Scientist: A tryptophan sits midway along the helical face of this target, a bacterial ESAT-6-like protein.

The target sequence is MTSYQVDSEAVLAATGTMRGTIGRIEAEVAGLHSQLLNLEGSWTGQASIAFQGAVADWKAMQQRLEESLASLNQALAAAGQQYADIEQANTRLFAR

The starting minibinder is SSKERIKKSIEKIINFLEKALEDLEDDQPKAERNLERAEEFKKLAESEDQAEKLERIIKSLEKELDLFIQLKATLRVLLRQAEEAAKR

This is the structural model for those sequences.
């Protein structure tokens, strides 16, 4: 903790944790997609139309979630580049 | 100057993390509503097969919400760290 209080090890640990959690959410999303297809084929009762609407909404939400996770991955990559720039700037700050 | 570059980089990090947090915050209530609807449809299930499939969906939606909570918590830690660096 020598300059500007950016803890590179803590940042790397947190981004690693976030990428791991993103991967687990992506796995749940993929699994849910299969479960919705399976359930959709089973639901033939009186509430079929309302159920079809709910399945469509669940599918749309899973797609939005995938988009949000992709955006988060991009934000983490962009933040990582900025942390690298901070580290480089800190080196110049103390080199002379 | 190096000081100005560091300040600018920290501001960019904050902006990136805030946008990501906003996306997750926008998505979470929709996921919660979907869980509620799945629970409602479980009450309407007409067979053990339908009920079992809905229970698996409910468990998946609950797991997604738990992971969202973990993701938001970690993102807030990163955001707080960047904000503290900006004060210095």
């Amino acid at each position: 903790m020598t300059s500007y209080q950016v803890d590179s090890e803590a940042v790397l640990a947190a981004t690693g944790t976030m990428r791991g959690t993103i991967g687990r959410i992506e796995a749940e999303v993929a699994g849910l997609h299969s479960q919705l297809l399976n359930l959709e084929g089973s639901w033939t009762g009186q509430a079929s139309i309302a159920f079809q609407g709910a399945v469509a909404d669940w599918k749309a939400m899973q797609q939005r979630l995938e988009e949000s996770l992709a955006s988060l991955n991009q934000a983490l990559a962009a933040a990582g580049q900025q942390y690298a720039d901070i580290e480089q700037a800190n080196t110049r700050l103390f080199a002379r | 100057s190096s000081k100005e570059r560091i300040k600018k980089s920290i501001e960019k990090i904050i902006n990136f993390l805030e946008k990501a947090l906003e996306d997750l915050e926008d998505d979470q209530p929709k996921a919660e509503r979907n869980l509620e609807r799945a629970e409602e449809f479980k009450k309407l299930a007409e067979s053990e097969d339908q009920a079992e499939k809905l229970e698996r969906i409910i468990k998946s939606l609950e797991k997604e919400l738990d992971l969202f909570i973990q993701l938001k918590a970690t993102l807030r830690v990163l955001l707080r760290q960047a904000e503290e660096a900006a004060k210095r």

Colleague: That is the target's Trp58, and the binder lays two helices along that face. All structures and binding changes here are computed, with none confirmed by measurement.

Scientist: The first mutant combines N34F and L71Q. In the binder, Asn34 meets target Trp58, and Leu71 nestles among target Met18, Thr21, Ile22 and Leu72. What's the predicted effect on binding?

Colleague: Negative, and strongly so: no reliable complex emerges. Putting a polar amide in that greasy patch is a plausible cause, though the two mutations aren't separated.

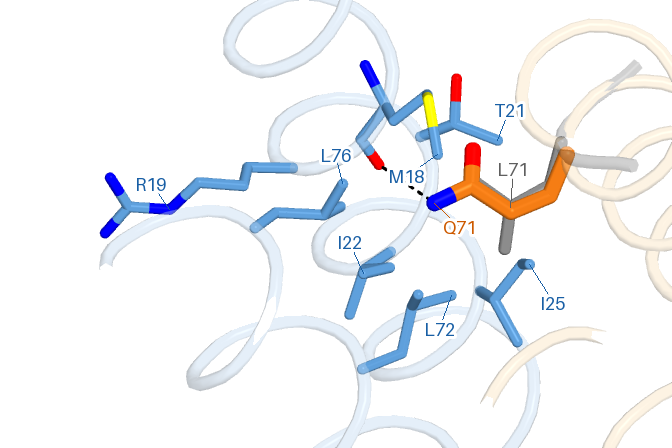
L71Q beside target Met18, Thr21, Ile22 and Leu72, with the old side chain gray, the new one orange and target residues blue. These views use one predicted model apiece and draw its polar contacts as dashes; the description keeps to bonds found in a majority of the models.

Scientist: Phe41 rests on target Ala50, Phe51 and Ala54, and Leu67 on target Thr21, Arg24 and Ile25. Do F41Y and L67M bring stronger predicted binding than the start?

Colleague: No, it weakens sharply, leaving the pose uncertain. An added hydroxyl or a more flexible chain could each disturb a snug nonpolar fit.

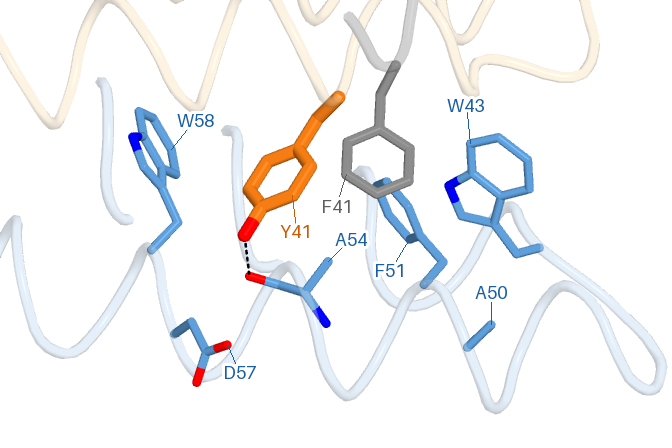
F41Y near target Ala50, Phe51 and Ala54.

Scientist: Ile13 touches target Ala79, Gln82 and Tyr83, while Ser60 hydrogen-bonds to target Gln35. Do I13F and S60T improve complementarity?

Colleague: No, modelled binding worsens. Thr60 keeps the hydrogen bond, while Phe13 trades target Gln82 for Val11. The larger ring may shift the first helix.

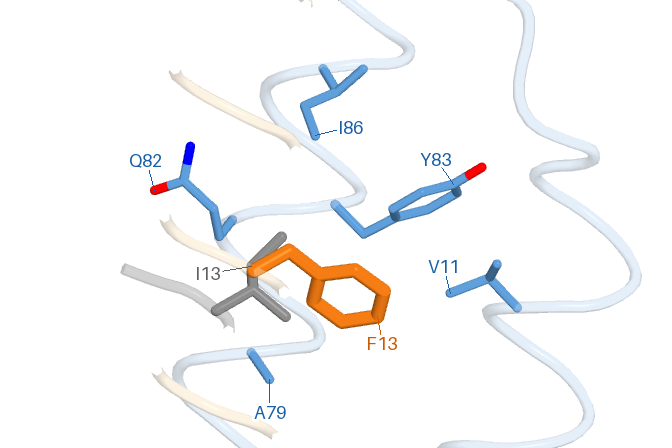
I13F near target Val11, Ala79, Gln82 and Tyr83.

Scientist: Next, F41V, Q81R and A85F. Phe41 covers the target's Phe51 patch, Gln81 grazes target Ala10 and Val11, and Ala85 grazes target Tyr4 and Val6. Is binding unchanged?

Colleague: No, it is predicted to fall steeply, with no dependable placement. Valine probably covers too little of that patch, although the other mutations may contribute.

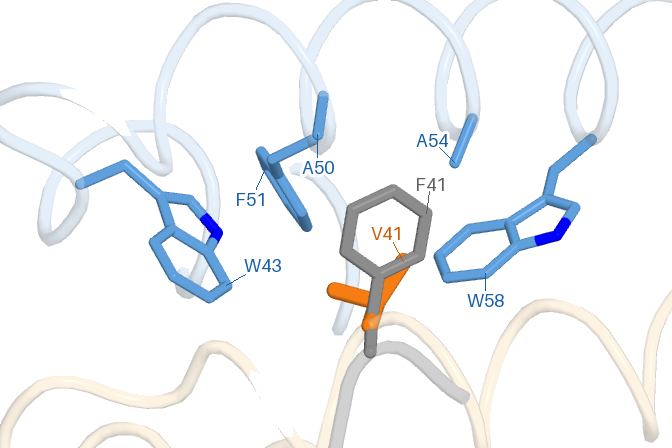
F41V near target Trp43, Phe51 and Ala54.

Scientist: Glu64 lies against target Glu28 and hydrogen-bonds to target Gln62, and Leu67 sits by target Ile25. What affinity change is expected from E64D with L67M?

Colleague: A large decrease, again without a trustworthy complex. Both mutants carrying Met67 fare badly, hinting that leucine's shape matters, but the shorter aspartate could also hurt.

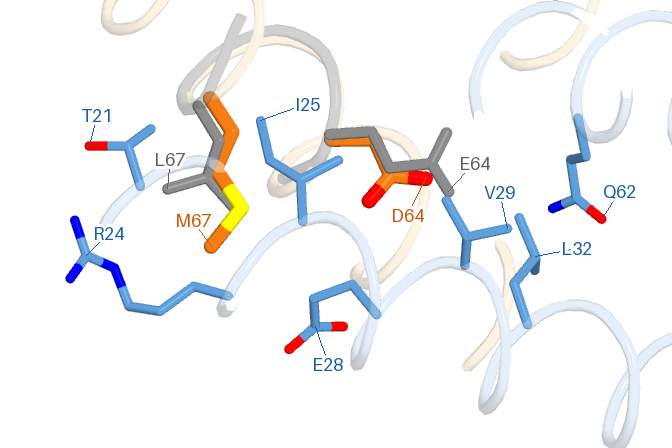
L67M and E64D near target Ile25, Glu28 and Gln62.

Scientist: Gln50 and Lys53 both hydrogen-bond to target Ser42, with Gln50 also touching target Trp43, and Lys53 target Asn38 and Leu39. What's the predicted effect of Q50Y and K53I?

Colleague: Very negative, and the binder finds no convincing position. Isoleucine's side chain cannot hydrogen-bond, and tyrosine may be too bulky here.

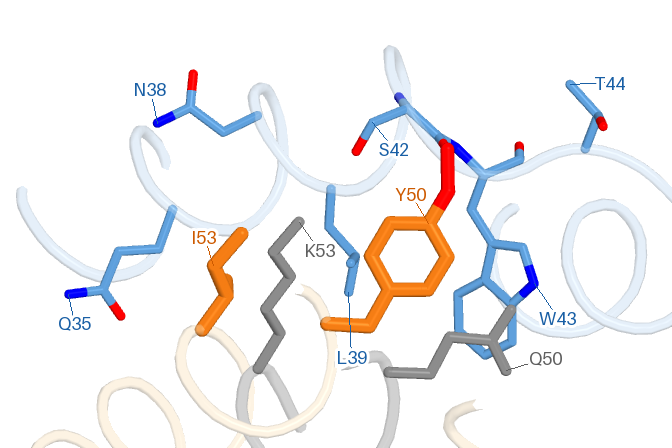
Q50Y and K53I near target Leu39, Ser42 and Trp43.

Scientist: Ala20 touches target Leu72, and Thr74 touches target Ala14 and Met18. Do A20S and T74Q strengthen binding?

Colleague: Yes, stronger binding is predicted, and this mutant becomes the current lead. Ser20 stays against Leu72, while Gln74 keeps Met18 and hydrogen-bonds to target Thr21. Glutamine's longer reach may explain the gain, though neither mutation appears alone.

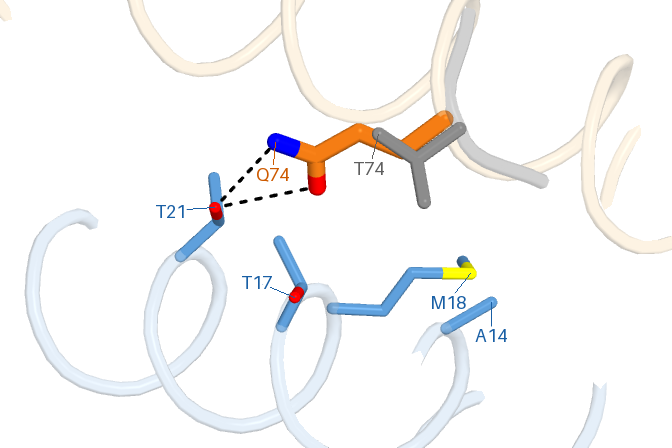
T74Q near target Ala14, Met18 and Thr21.

Scientist: On that lead, Ile10 contacts target Ile86, Ala45 brushes target Trp43, and Leu67 contacts target Arg24 and Ile25. Do I10L, A45V and L67N improve the fit?

Colleague: No, computed binding is far worse and the arrangement is unresolved. Asparagine is probably a poor partner for Ile25, which fits the suspected need for leucine at 67.

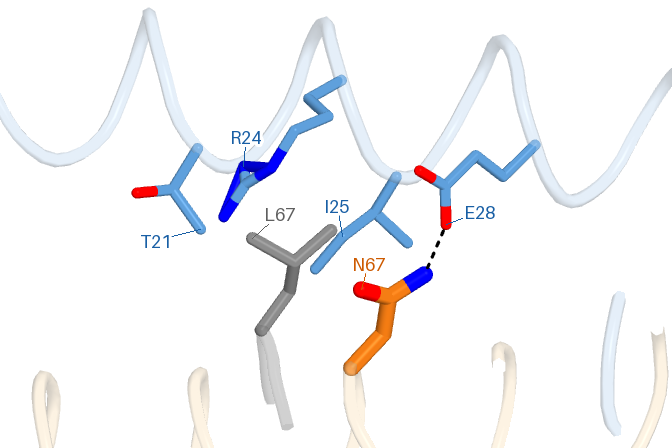
L67N near target Arg24 and Ile25.

Scientist: Now A38G, E64Q and Q81R. Ala38 touches target Trp58, Glu64 touches target Leu65, and Gln81 skims target Ala10, Val11 and Ala14. Is predicted binding unchanged?

Colleague: Yes, essentially, so the lead stays. Gly38 nearly loses Trp58, Gln64 hydrogen-bonds to target Gln62, and Arg81 bonds to Ala10's backbone. Small gains and losses may cancel.

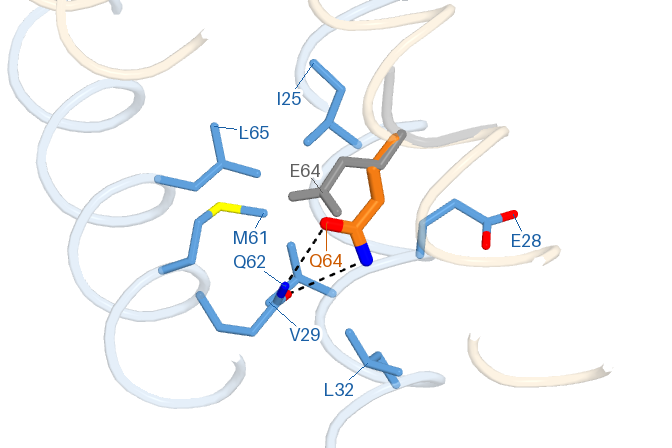
E64Q near target Glu28, Gln62 and Leu65.

Scientist: Arg37 touches target Ala54 and forms a salt bridge with target Asp57. Gln50 engages target Ser42 and Trp43, and Lys87 has no lasting contact. What's the expected affinity change for R37F, Q50E and K87R?

Colleague: A large decrease. Phe37 reaches target Trp58, Glu50 hydrogen-bonds to Trp43, and Arg87 stays free. Losing the salt bridge and the Ser42 bond may outweigh those new contacts.

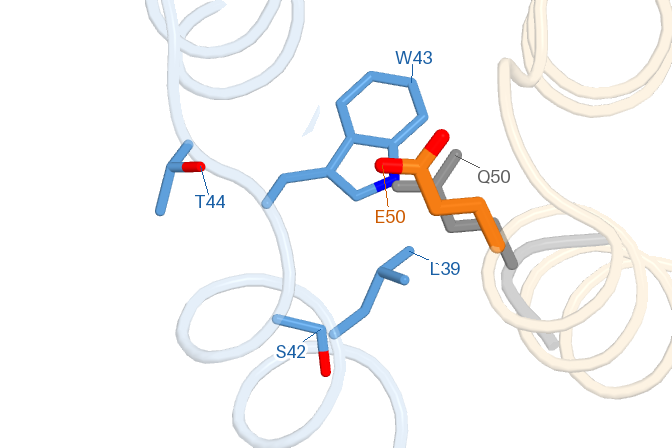
Q50E near target Ser42 and Trp43.

Scientist: Asp27 pairs with target Arg64 and hydrogen-bonds to target Ser68. Lys30 sits near that same arginine, and Asn34 touches target Trp58. What's the predicted effect of D27F, K30E and N34F?

Colleague: Positive, and this becomes the current lead. Phe27 lies across target Met61, Arg64 and Leu65, while Phe34 fits among target Leu36, Phe51, Ala54, Val55 and Trp58. Glu30 touches Met61, and binder Asp23 takes over the Ser68 bond. More buried nonpolar surface and less charge repulsion probably help. Phe34's presence here also points to L71Q as the first mutant's problem.

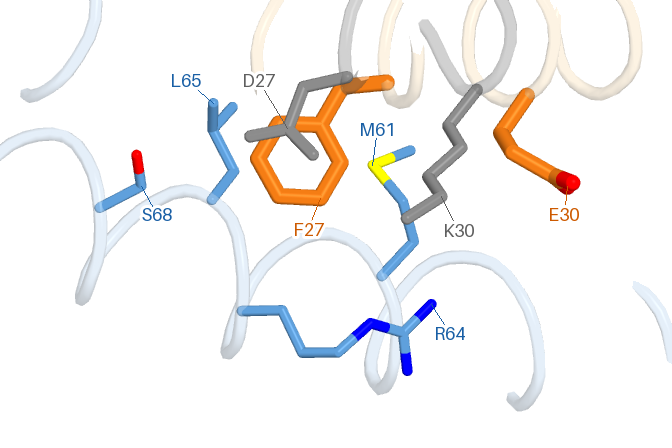
D27F and K30E near target Met61, Arg64, Leu65 and Ser68.

Scientist: Leu44 skims target Trp43 and Ala47, Glu64 bonds to target Gln62, and Leu75 touches target Met18 and Leu72. Do L44I, E64P and L75I bring stronger binding?

Colleague: No, predicted binding roughly matches the lead, which stays. Both isoleucines keep the old contacts. Pro64 touches target Glu28 and gives up the hydrogen bond, which seems dispensable, although proline usually strains a helix.

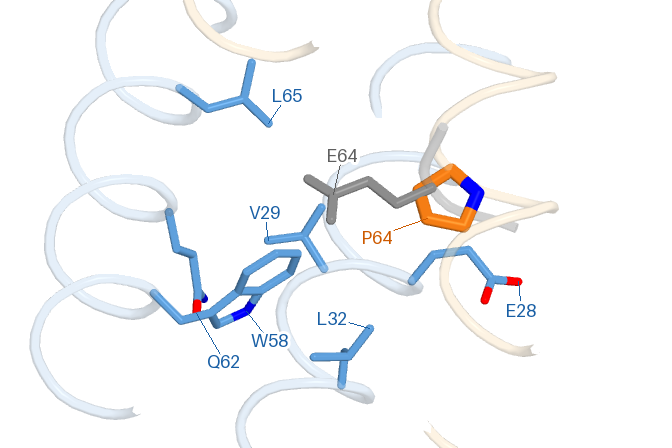
E64P near target Glu28 and Gln62.

Scientist: Phe27 covers target Met61, Arg64 and Leu65, Glu46 grazes target Gly45, and Gln50 touches target Trp43. Do F27N, E46D and Q50V improve complementarity?

Colleague: No, modelled binding is about the same. Asn27 keeps Met61 and Leu65 and bonds to Met61's backbone, Asp46 drifts free, and Val50 keeps Trp43. Position 27 apparently needn't be aromatic.

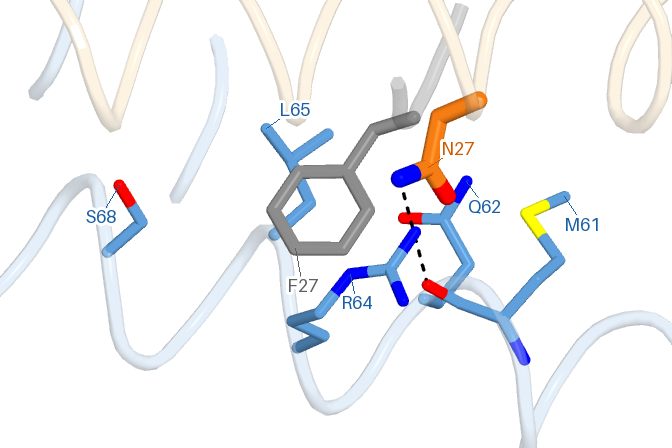
F27N near target Met61, Arg64 and Leu65.

Scientist: Phe16 touches target Ala75, Ala45 brushes target Trp43, and Lys63 lies against target Glu28. Do F16W, A45F and K63Y leave binding unchanged?

Colleague: Yes, the prediction hardly moves. Trp16 adds target Gln74 and a hydrogen bond to target Ser71, Phe45 makes no stable contact, and Tyr63 keeps Glu28. Binder Asp23 loses target Ser68, perhaps offsetting any gain.

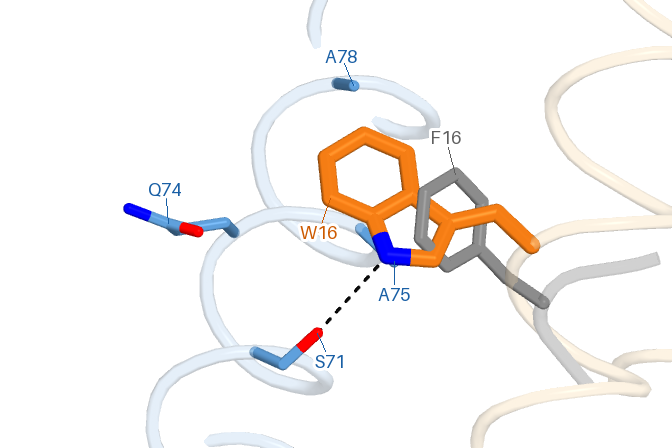
F16W near target Ser71, Gln74 and Ala75.

Scientist: Ser60 touches target Leu32 and bonds to target Gln35, while Arg88 skims the target's N-terminal residues. What affinity change is expected from S60T and R88E?

Colleague: None to speak of. Thr60 keeps both contacts and adds target Glu28, and Glu88 has no regular partner. Either hydroxyl seems to serve, suggesting that I13F caused the earlier loss alongside S60T, though the background differs.

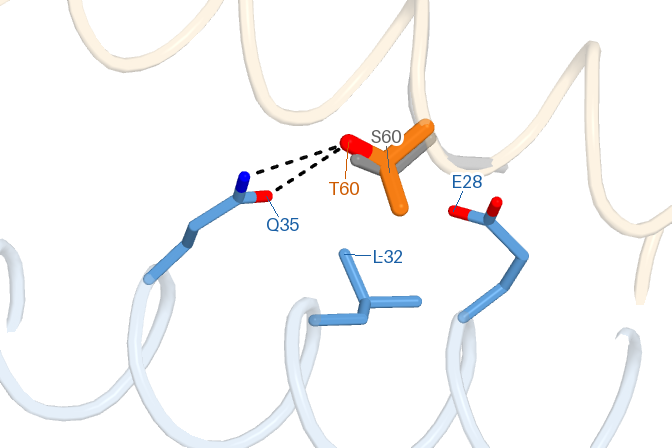
S60T near target Glu28, Leu32 and Gln35.

Scientist: Ile6 touches target Ile86, Phe16 target Ala75, and Leu75 target Met18 and Leu72. What's the predicted effect of I6Y, F16S and L75V?

Colleague: Neutral. Tyr6 adds target Tyr4 and Tyr83, Ser16 nearly leaves Ala75, and Val75 keeps only Met18. Either the changes balance or these positions are forgiving.

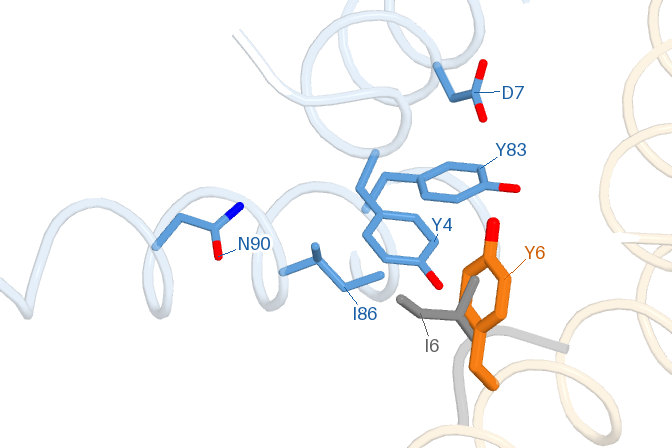
I6Y near target Tyr4, Tyr83 and Ile86.

Scientist: Arg37 now just skims target Ala50, Phe51 and Ala54. Phe41 sits among target Trp43, Ala47, Ser48 and Phe51, and Lys63 against target Glu28. Do R37P, F41V and K63H strengthen binding?

Colleague: No, predicted binding weakens greatly. Pro37 touches Ala54 and His63 bonds to Glu28, but Val41 retains only Trp43 and Phe51. An underfilled pocket is a likely cause, and proline may also distort the helix.

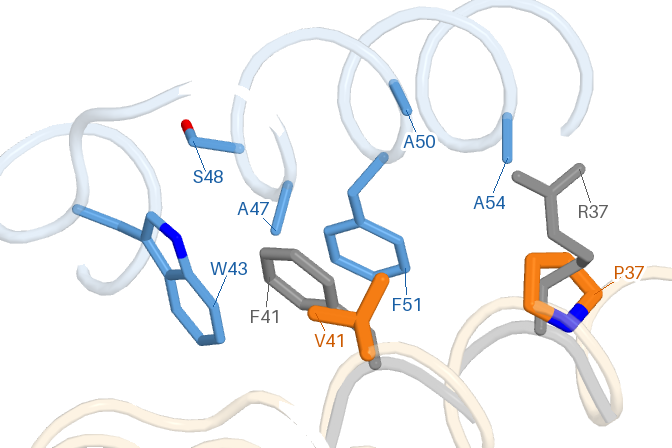
F41V and R37P near target Trp43, Ala47, Phe51 and Ala54.

Scientist: With Arg37 and Phe41 in those same places, and Glu64 bonded to target Gln62, do R37M, F41N and E64D improve the fit?

Colleague: No, computed binding is much worse. Met37 settles against target Ala50, Phe51 and Ala54, but Asn41 keeps only Phe51, and Asp64 sits near the like charge of target Glu28. Losing the ring and adding repulsion probably both cost something.

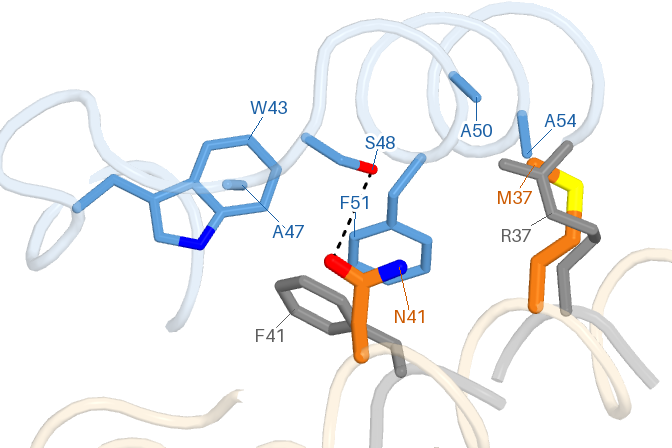
F41N and R37M near target Trp43, Ala50, Phe51 and Ala54.

Scientist: Which design comes out best overall?

Colleague: The lead carrying A20S, T74Q, D27F, K30E and N34F. It is predicted to bind better than the start, with a confidently modelled interface.

Its sequence is SSKERIKKSIEKIINFLEKSLEDLEDFQPEAERFLERAEEFKKLAESEDQAEKLERIIKSLEKELDLFIQLKAQLRVLLRQAEEAAKR

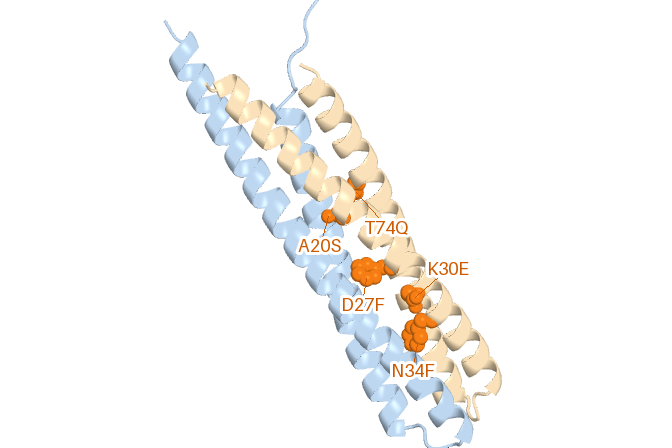
The final complex, with the target pale blue, the binder pale orange and side chains that differ from the start as orange spheres.

Scientist: So what does this target want from a binder?

Colleague: The predictions favor a long nonpolar seam. That means binder Phe34 beside target Trp58, Phe41 between target Trp43 and Phe51, and Leu67 and Leu71 along the target's Met18 to Ile25 stretch. Around it they favor hydrogen-bonding side chains: Gln74 to target Thr21, Lys53 to target Ser42, and serine or threonine at 60 to target Gln35. An acid at 30 appears to suit target Arg64, while binder positions 16, 27 and 75 allow variety.

They argue against replacing binder Phe41, Leu67 or Leu71, especially with polar residues, and against phenylalanine at 13 or aspartate at 64. Every mutant replacing Arg37 also fares poorly. Since the mutations always come in groups, each of these preferences remains an inference.